# Designing a minibinder for YijF

The target is the uncharacterized Escherichia coli protein YijF.

Target sequence: LKSPAVPPTVVQIQANTNLAIADGARQQIGSTLFYDPAYVQLTYPGGDVPQERGVCSDVVIRALRSQKVDLQKLVHEDMAKNFAEYPQKWKLKRPDSNIDHRRVPNLETWFSRHDKTRPTSKNPSDYQAGDIVSWRLDNGLAHIGVVSDGFARDGTPLVIHNIGAGAQEEDVLFNWRMVGHYRYFVK

Starting binder sequence: MSRFEKFLELVKAEDVSLEFFEEDVPMLQFRPEGSRRPAFIFFDDAEEARRRYRELVEAGKDEEEFKEAMKELFEEFRDQPEKLFYGGFIR

Backbone model:
Amino acid sequence: LKSPAVPPTVVQIQANTNLAIADGARQQIGSTLFYDPAYVQLTYPGGDVPQERGVCSDVVIRALRSQKVDLQKLVHEDMAKNFAEYPQKWKLKRPDSNIDHRRVPNLETWFSRHDKTRPTSKNPSDYQAGDIVSWRLDNGLAHIGVVSDGFARDGTPLVIHNIGAGAQEEDVLFNWRMVGHYRYFVK
Amino acid sequence: MSRFEKFLELVKAEDVSLEFFEEDVPMLQFRPEGSRRPAFIFFDDAEEARRRYRELVEAGKDEEEFKEAMKELFEEFRDQPEKLFYGGFIR
Repeated sequence: LKSPAVPPTVVQIQANTNLAIADGARQQIGSTLFYDPAYVQLTYPGGDVPQERGVCSDVVIRALRSQKVDLQKLVHEDMAKNFAEYPQKWKLKRPDSNIDHRRVPNLETWFSRHDKTRPTSKNPSDYQAGDIVSWRLDNGLAHIGVVSDGFARDGTPLVIHNIGAGAQEEDVLFNWRMVGHYRYFVK
Repeated sequence: MSRFEKFLELVKAEDVSLEFFEEDVPMLQFRPEGSRRPAFIFFDDAEEARRRYRELVEAGKDEEEFKEAMKELFEEFRDQPEKLFYGGFIR
């Protein structure tokens, strides 16, 4: 016999790519076990709540942190300079670095202000691993998650998110009214 | 099964913890001991949510009173399923 067929290619995940963001989200499955909306005072910058806990936004925050993007700092600093551009839903007179980045509407505003927006398409093929998607649930609550590199049987990309059961990979991309579609890295 | 029917199952659960949060949307959390799947009731008004929280804490000094108070509260939301959320329900 001739040499075996071409050996399997070892797939390495390059830093600063959308696939790396998806991997950063995937690493939270089995690690972030609880949904916990309690307010917490954080260190600044680089603060986080205990690893085993979080809300939906923390999946995105931690995924980007794996690529050395500190949304706590980025959102807080932009809000400090541009507070009027951010939703005034919470009756705050100033930013709060403990929670600015943990509120989905603030993340949506930050991504939109920094050219990360993509169309909110109903076509599954328009979504890539590592994309960030936000929704409004039927009760009006904002939700957010990371598009996975996994797929449902029908080819729809799965989502890594925490909606109450810790970080989970689920077939929910089109389950709610989509509000935002974002891609942090061009490549 | 409806979200309301899922909530009624909590009345049968053992050692349900109760918490109140208001940092984004006012809500009451009901969590059976050891569960990663909390249930939430969302409110439009934080003062109302806080009042209901205090009533439940007082009732919670007795297990049967707590279960009855939960049931009475949940019944108020039978026709408002959008205010009810049960973690992981879609899994």

Every structure and change in binding described here is a computed prediction, not a measurement.

1. What does E23M do in a binder loop? It is predicted to stabilize the complex slightly and becomes the parent sequence, the basis for comparison. The starting binder has no reliable placement on YijF, whereas M23 settles against target P37, V55, I99 and R102, with a backbone hydrogen bond to R103. This largely nonpolar patch probably suits methionine better than charged glutamate.

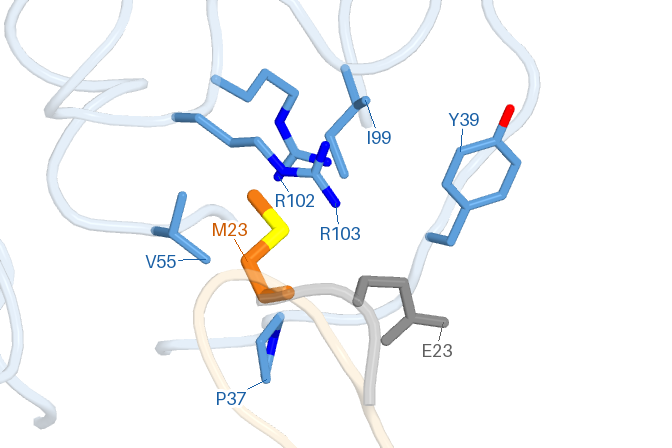
E23M beside target P37, V55, I99, R102 and R103, with the old side chain gray, the new one orange and target residues blue. Throughout, dashed lines are the polar contacts of just the one model drawn; only those that persist from model to model count as bonds in the text.

2. What if that loop takes M23D while strand 2 takes R31Y? Predicted binding is about the same, so the parent sequence stays. In the parent, M23 covers the nonpolar patch and binder R31 hydrogen-bonds to the backbone of target Y35. The mutant cannot be placed with confidence, leaving its contacts unknown.

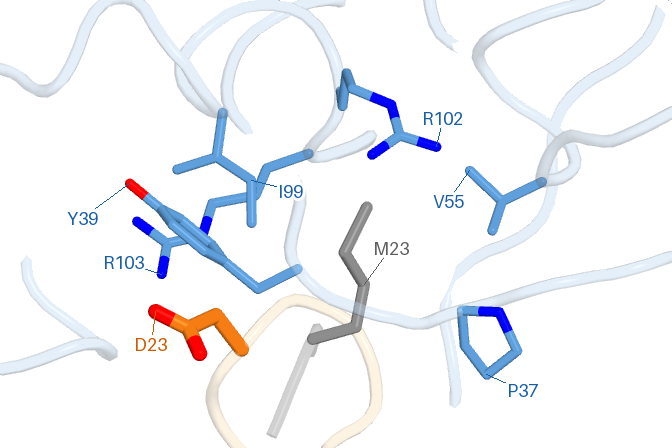
M23D near target P37, V55, I99 and R102.

3. Does a larger ring in another loop, F85W, matter? The predicted stability of the complex hardly moves, and the mutation is set aside. Both phenylalanine and tryptophan lie against target I163, so the extra bulk finds no new partner here.

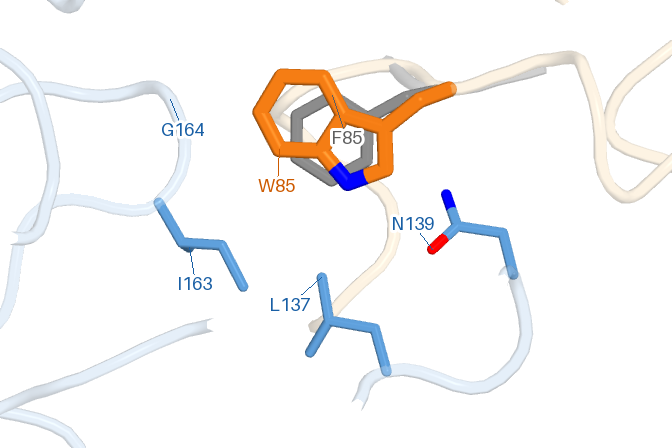
F85W with target L137, N139, I163 and G164.

4. How does R3S in helix 1 fare? It is predicted to bind about as well as the parent sequence and is not kept. Serine gives up a salt bridge to target D138. Elsewhere, binder R36 and F89 reach target A165, while binder M23 and F85 lose contacts, so gains and losses may cancel.

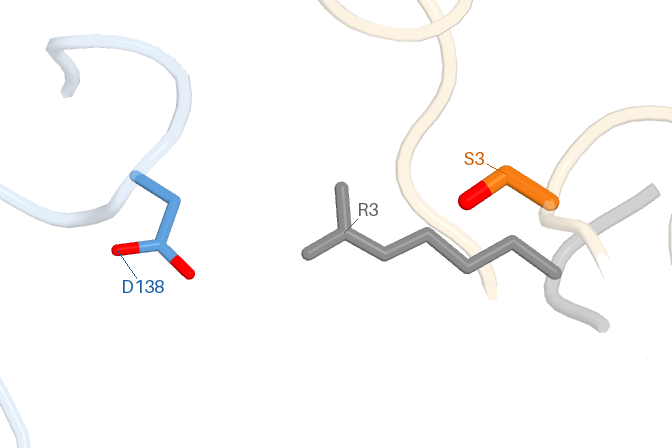
R3S next to target D138.

5. What about M27F in strand 2? This mutation is predicted to destabilize the complex and is dropped. Methionine only grazes target P37, and with the stiffer phenylalanine the binder's placement becomes uncertain. The contacts offer no clear cause.

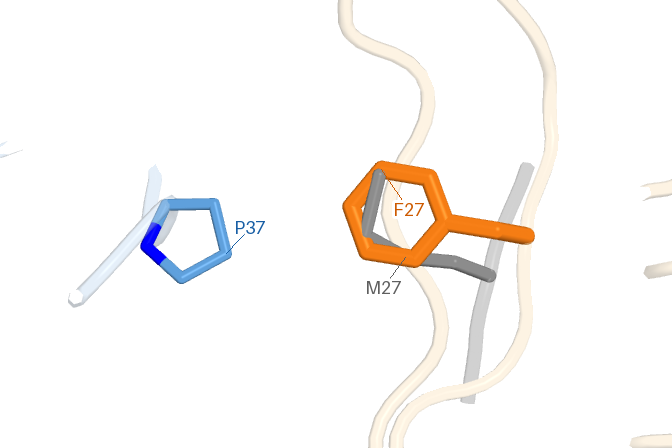
M27F beside target P37.

6. What happens when F85W is paired with another loop mutation, I90V? Together they are predicted to stabilize the complex, and both enter the parent sequence. W85 now touches target L137 as well as I163. The smaller V90 leaves those residues, keeps target W176 and adds V172. Since F85W alone is neutral in step 3, I90V appears to make the difference, perhaps by freeing room for tryptophan.

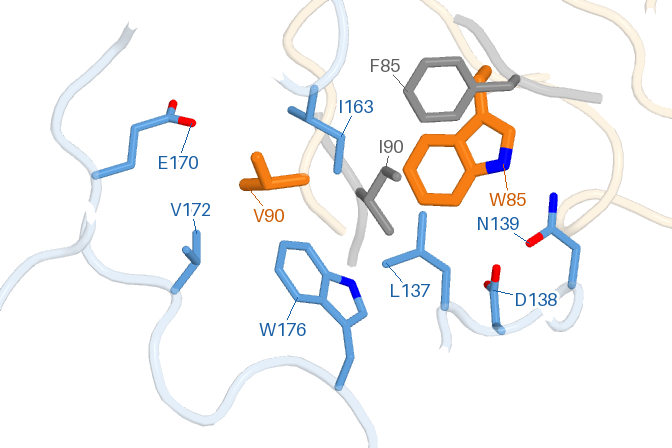
I90V and F85W among target L137, I163, V172 and W176.

7. How does M27F behave alongside I41V in strand 3? Predicted binding is essentially unchanged, and neither is retained. F27 meets target P37 as methionine does, and neither residue at binder position 41 makes lasting target contact. Binder E22 gains a salt bridge to target K91, possibly offset by binder M23 losing target V55, I99 and R103.

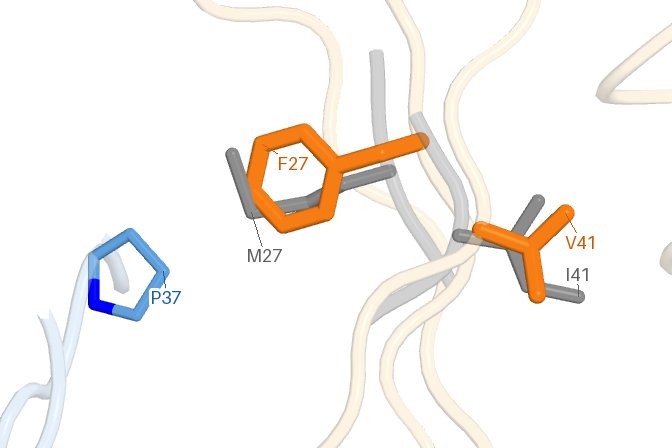
M27F and I41V, shown with target P37.

8. What comes of E22A in a loop plus F42T in strand 3? The pair is predicted to bind slightly worse, so the parent sequence stands. Position 22 only brushes target R103 either way. F42 rests on target L141, whereas the small, polar threonine merely skims N139. Losing that hydrophobic contact is a plausible cost, although the mutations are not tested separately.

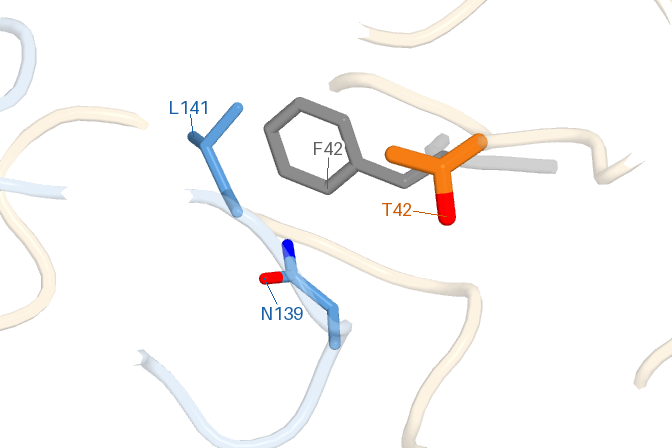
F42T near target N139 and L141.

9. Does reversing a loop charge with R78E have an effect? It is predicted to destabilize the complex and is discarded. Neither side chain holds a steady contact with the target, so any explanation is indirect. Elsewhere, binder M27, R36 and V90 lose their respective contacts with target P37, L33 and V172.

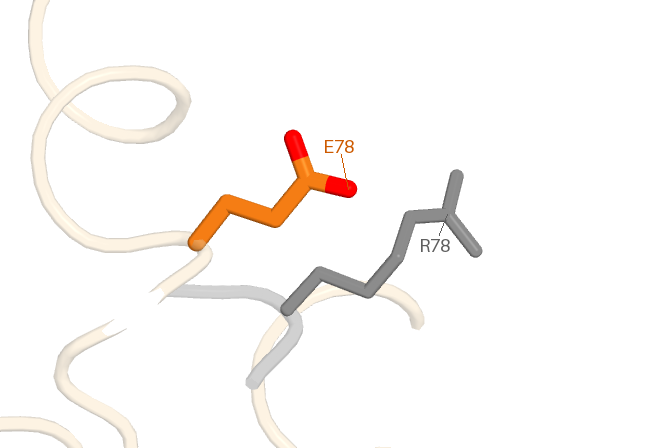
R78E, with no target residue close enough to draw.

10. What does Q29M change in strand 2? Predicted stability stays about level, and the parent sequence remains. Glutamine lightly touches target Y35 and P37, while methionine sits more fully against P37. However, binder M27 and F40 both lose that proline, suggesting that contact is merely traded among binder residues.

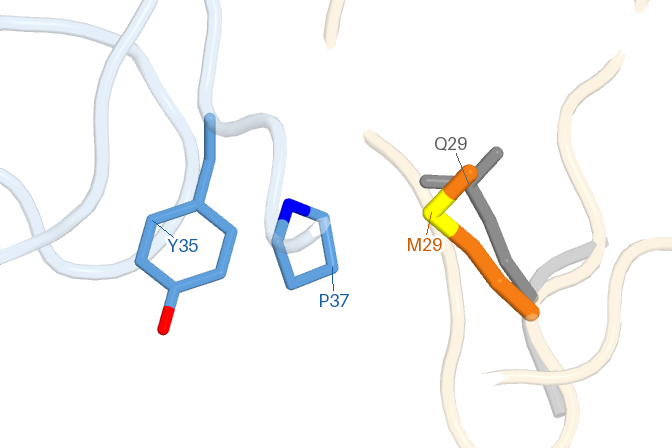
Q29M beside target Y35 and P37.

11. What if the loop at position 23 takes an aromatic ring, M23W? The mutant is predicted to bind better and becomes the parent sequence. Tryptophan keeps target P37, V55 and I99, adds R102, and hydrogen-bonds to the backbone of P37. A backbone hydrogen bond to target W90 replaces the one to R103. The indole probably suits this patch because it combines a broad nonpolar face with an NH donor that methionine's side chain lacks.

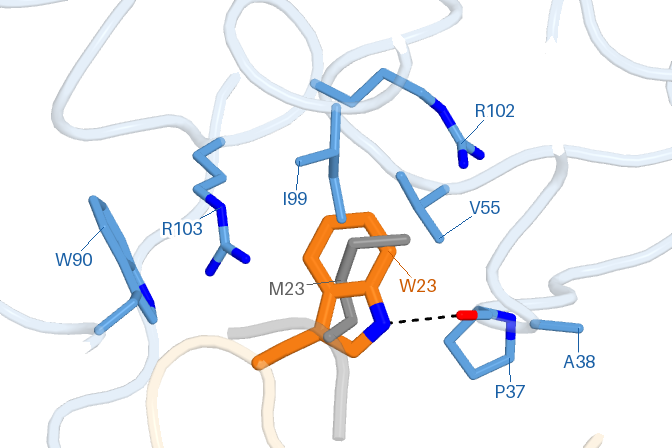
M23W among target P37, V55, W90, I99 and R102.

12. How do F21V in strand 1 and S35V in a loop turn out? They are predicted to destabilize the complex greatly and are rejected. F21 spans target P37 and A38, but valine reaches only P37. Position 35 stays in marginal contact with target F34. The lost ring is the likelier cause, though other contacts also shift, including the loss of a backbone hydrogen bond between binder G88 and target I163.

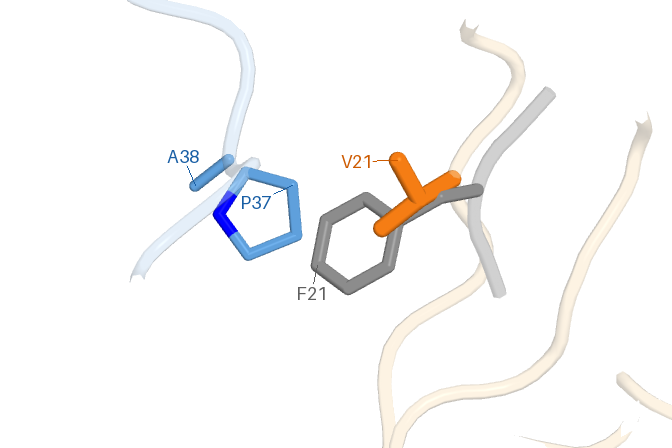
F21V next to target P37 and A38.

13. What follows from the loop mutations R36Y and G87H? Better binding is predicted, and the parent sequence takes both. Y36 preserves arginine's contacts with target L33 and F34 and adds a hydrogen bond between its backbone and that of Y35. Where glycine scarcely reaches target I163 and G164, H87 hydrogen-bonds to the I163 backbone and lies over G164 and A165. Binder V25 also gains target G140 and L141, while binder V90 loses its contacts. Either mutation, or both, could be responsible.

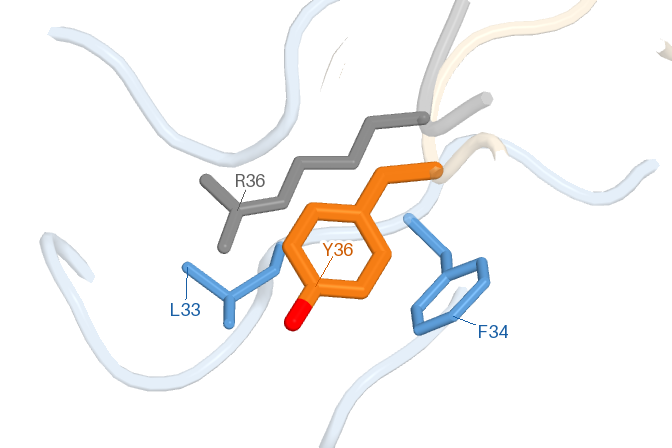
R36Y beside target L33 and F34.

14. What about F21V combined with the loop mutation Y36M? This design is predicted to bind far worse and is not carried forward. M36 keeps tyrosine's contacts, including the backbone hydrogen bond, while V21 again loses target A38. Steps 12 and 14 share F21V and a large predicted loss, which points to the phenylalanine without isolating it.

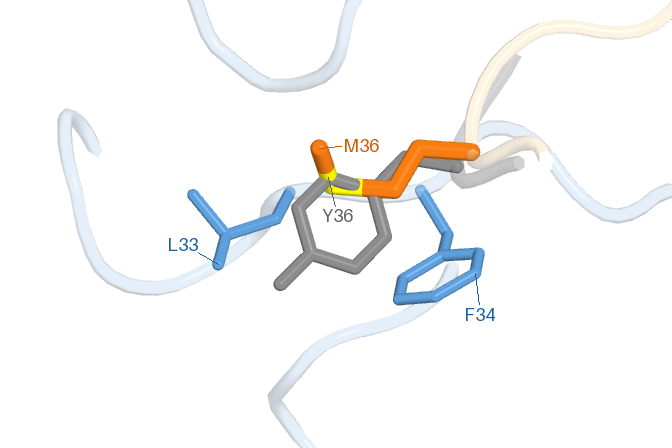
Y36M with target L33 and F34.

15. How does a smaller loop side chain, W85V, compare? It is predicted to destabilize the complex severely, so the parent sequence keeps tryptophan. W85 lies across target L141 and I163, and with valine the binder no longer has a reliable placement. Valine is also hydrophobic but is probably too short to cover this surface.

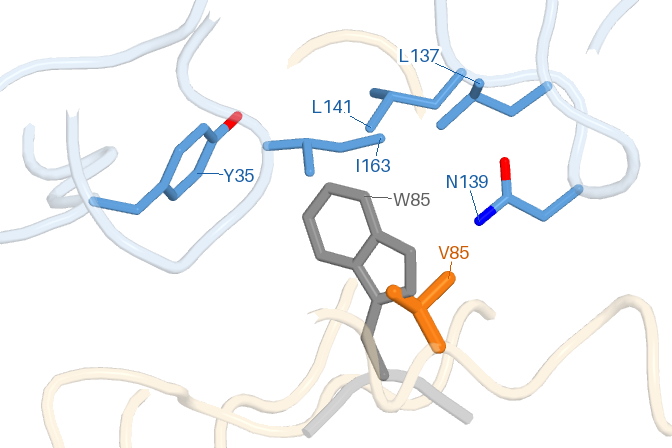
W85V near target Y35, L137, L141 and I163.

The best design comes from step 13 and is predicted to bind far better than the start, with a confidently modelled interface. It carries E23W, R36Y, F85W, G87H and I90V.

Final binder sequence: MSRFEKFLELVKAEDVSLEFFEWDVPMLQFRPEGSYRPAFIFFDDAEEARRRYRELVEAGKDEEEFKEAMKELFEEFRDQPEKLWYHGFVR

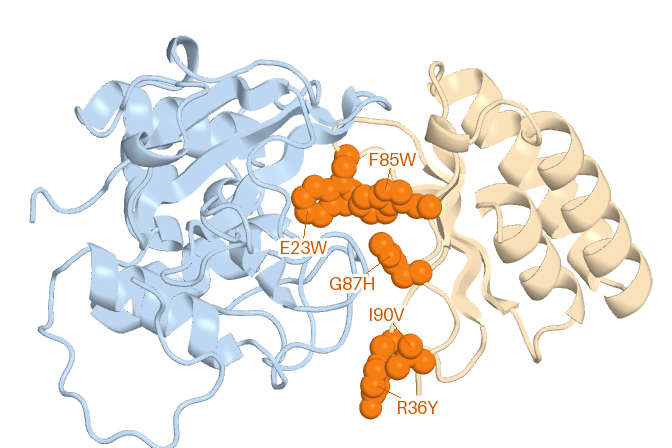
The final complex, with the target pale blue, the binder pale orange and side chains that differ from the start as orange spheres.

For YijF, the predictions favor large aromatic side chains on two nonpolar patches. Around target P37, binder W23 reaches V55 and I99 while donating a hydrogen bond, binder F21 extends to target A38, and binder F40 to target Y35. At target L141 and I163, they favor binder W85, which first helps in company with V90, and probably a ring at binder position 42.

The favored design also hydrogen-bonds to the target's backbone: binder R31 and Y36 to Y35, binder D24 to A142, and binder H87 to I163. Position 36 does this through its own backbone, and arginine, tyrosine and methionine there all reach target L33 and F34.

The predictions argue against shrinking binder W85 and, less directly, F21 or F42. They also disfavor R78E, despite its lack of direct contact, and show no benefit from adding nonpolar bulk near target P37 at binder positions 27 or 29.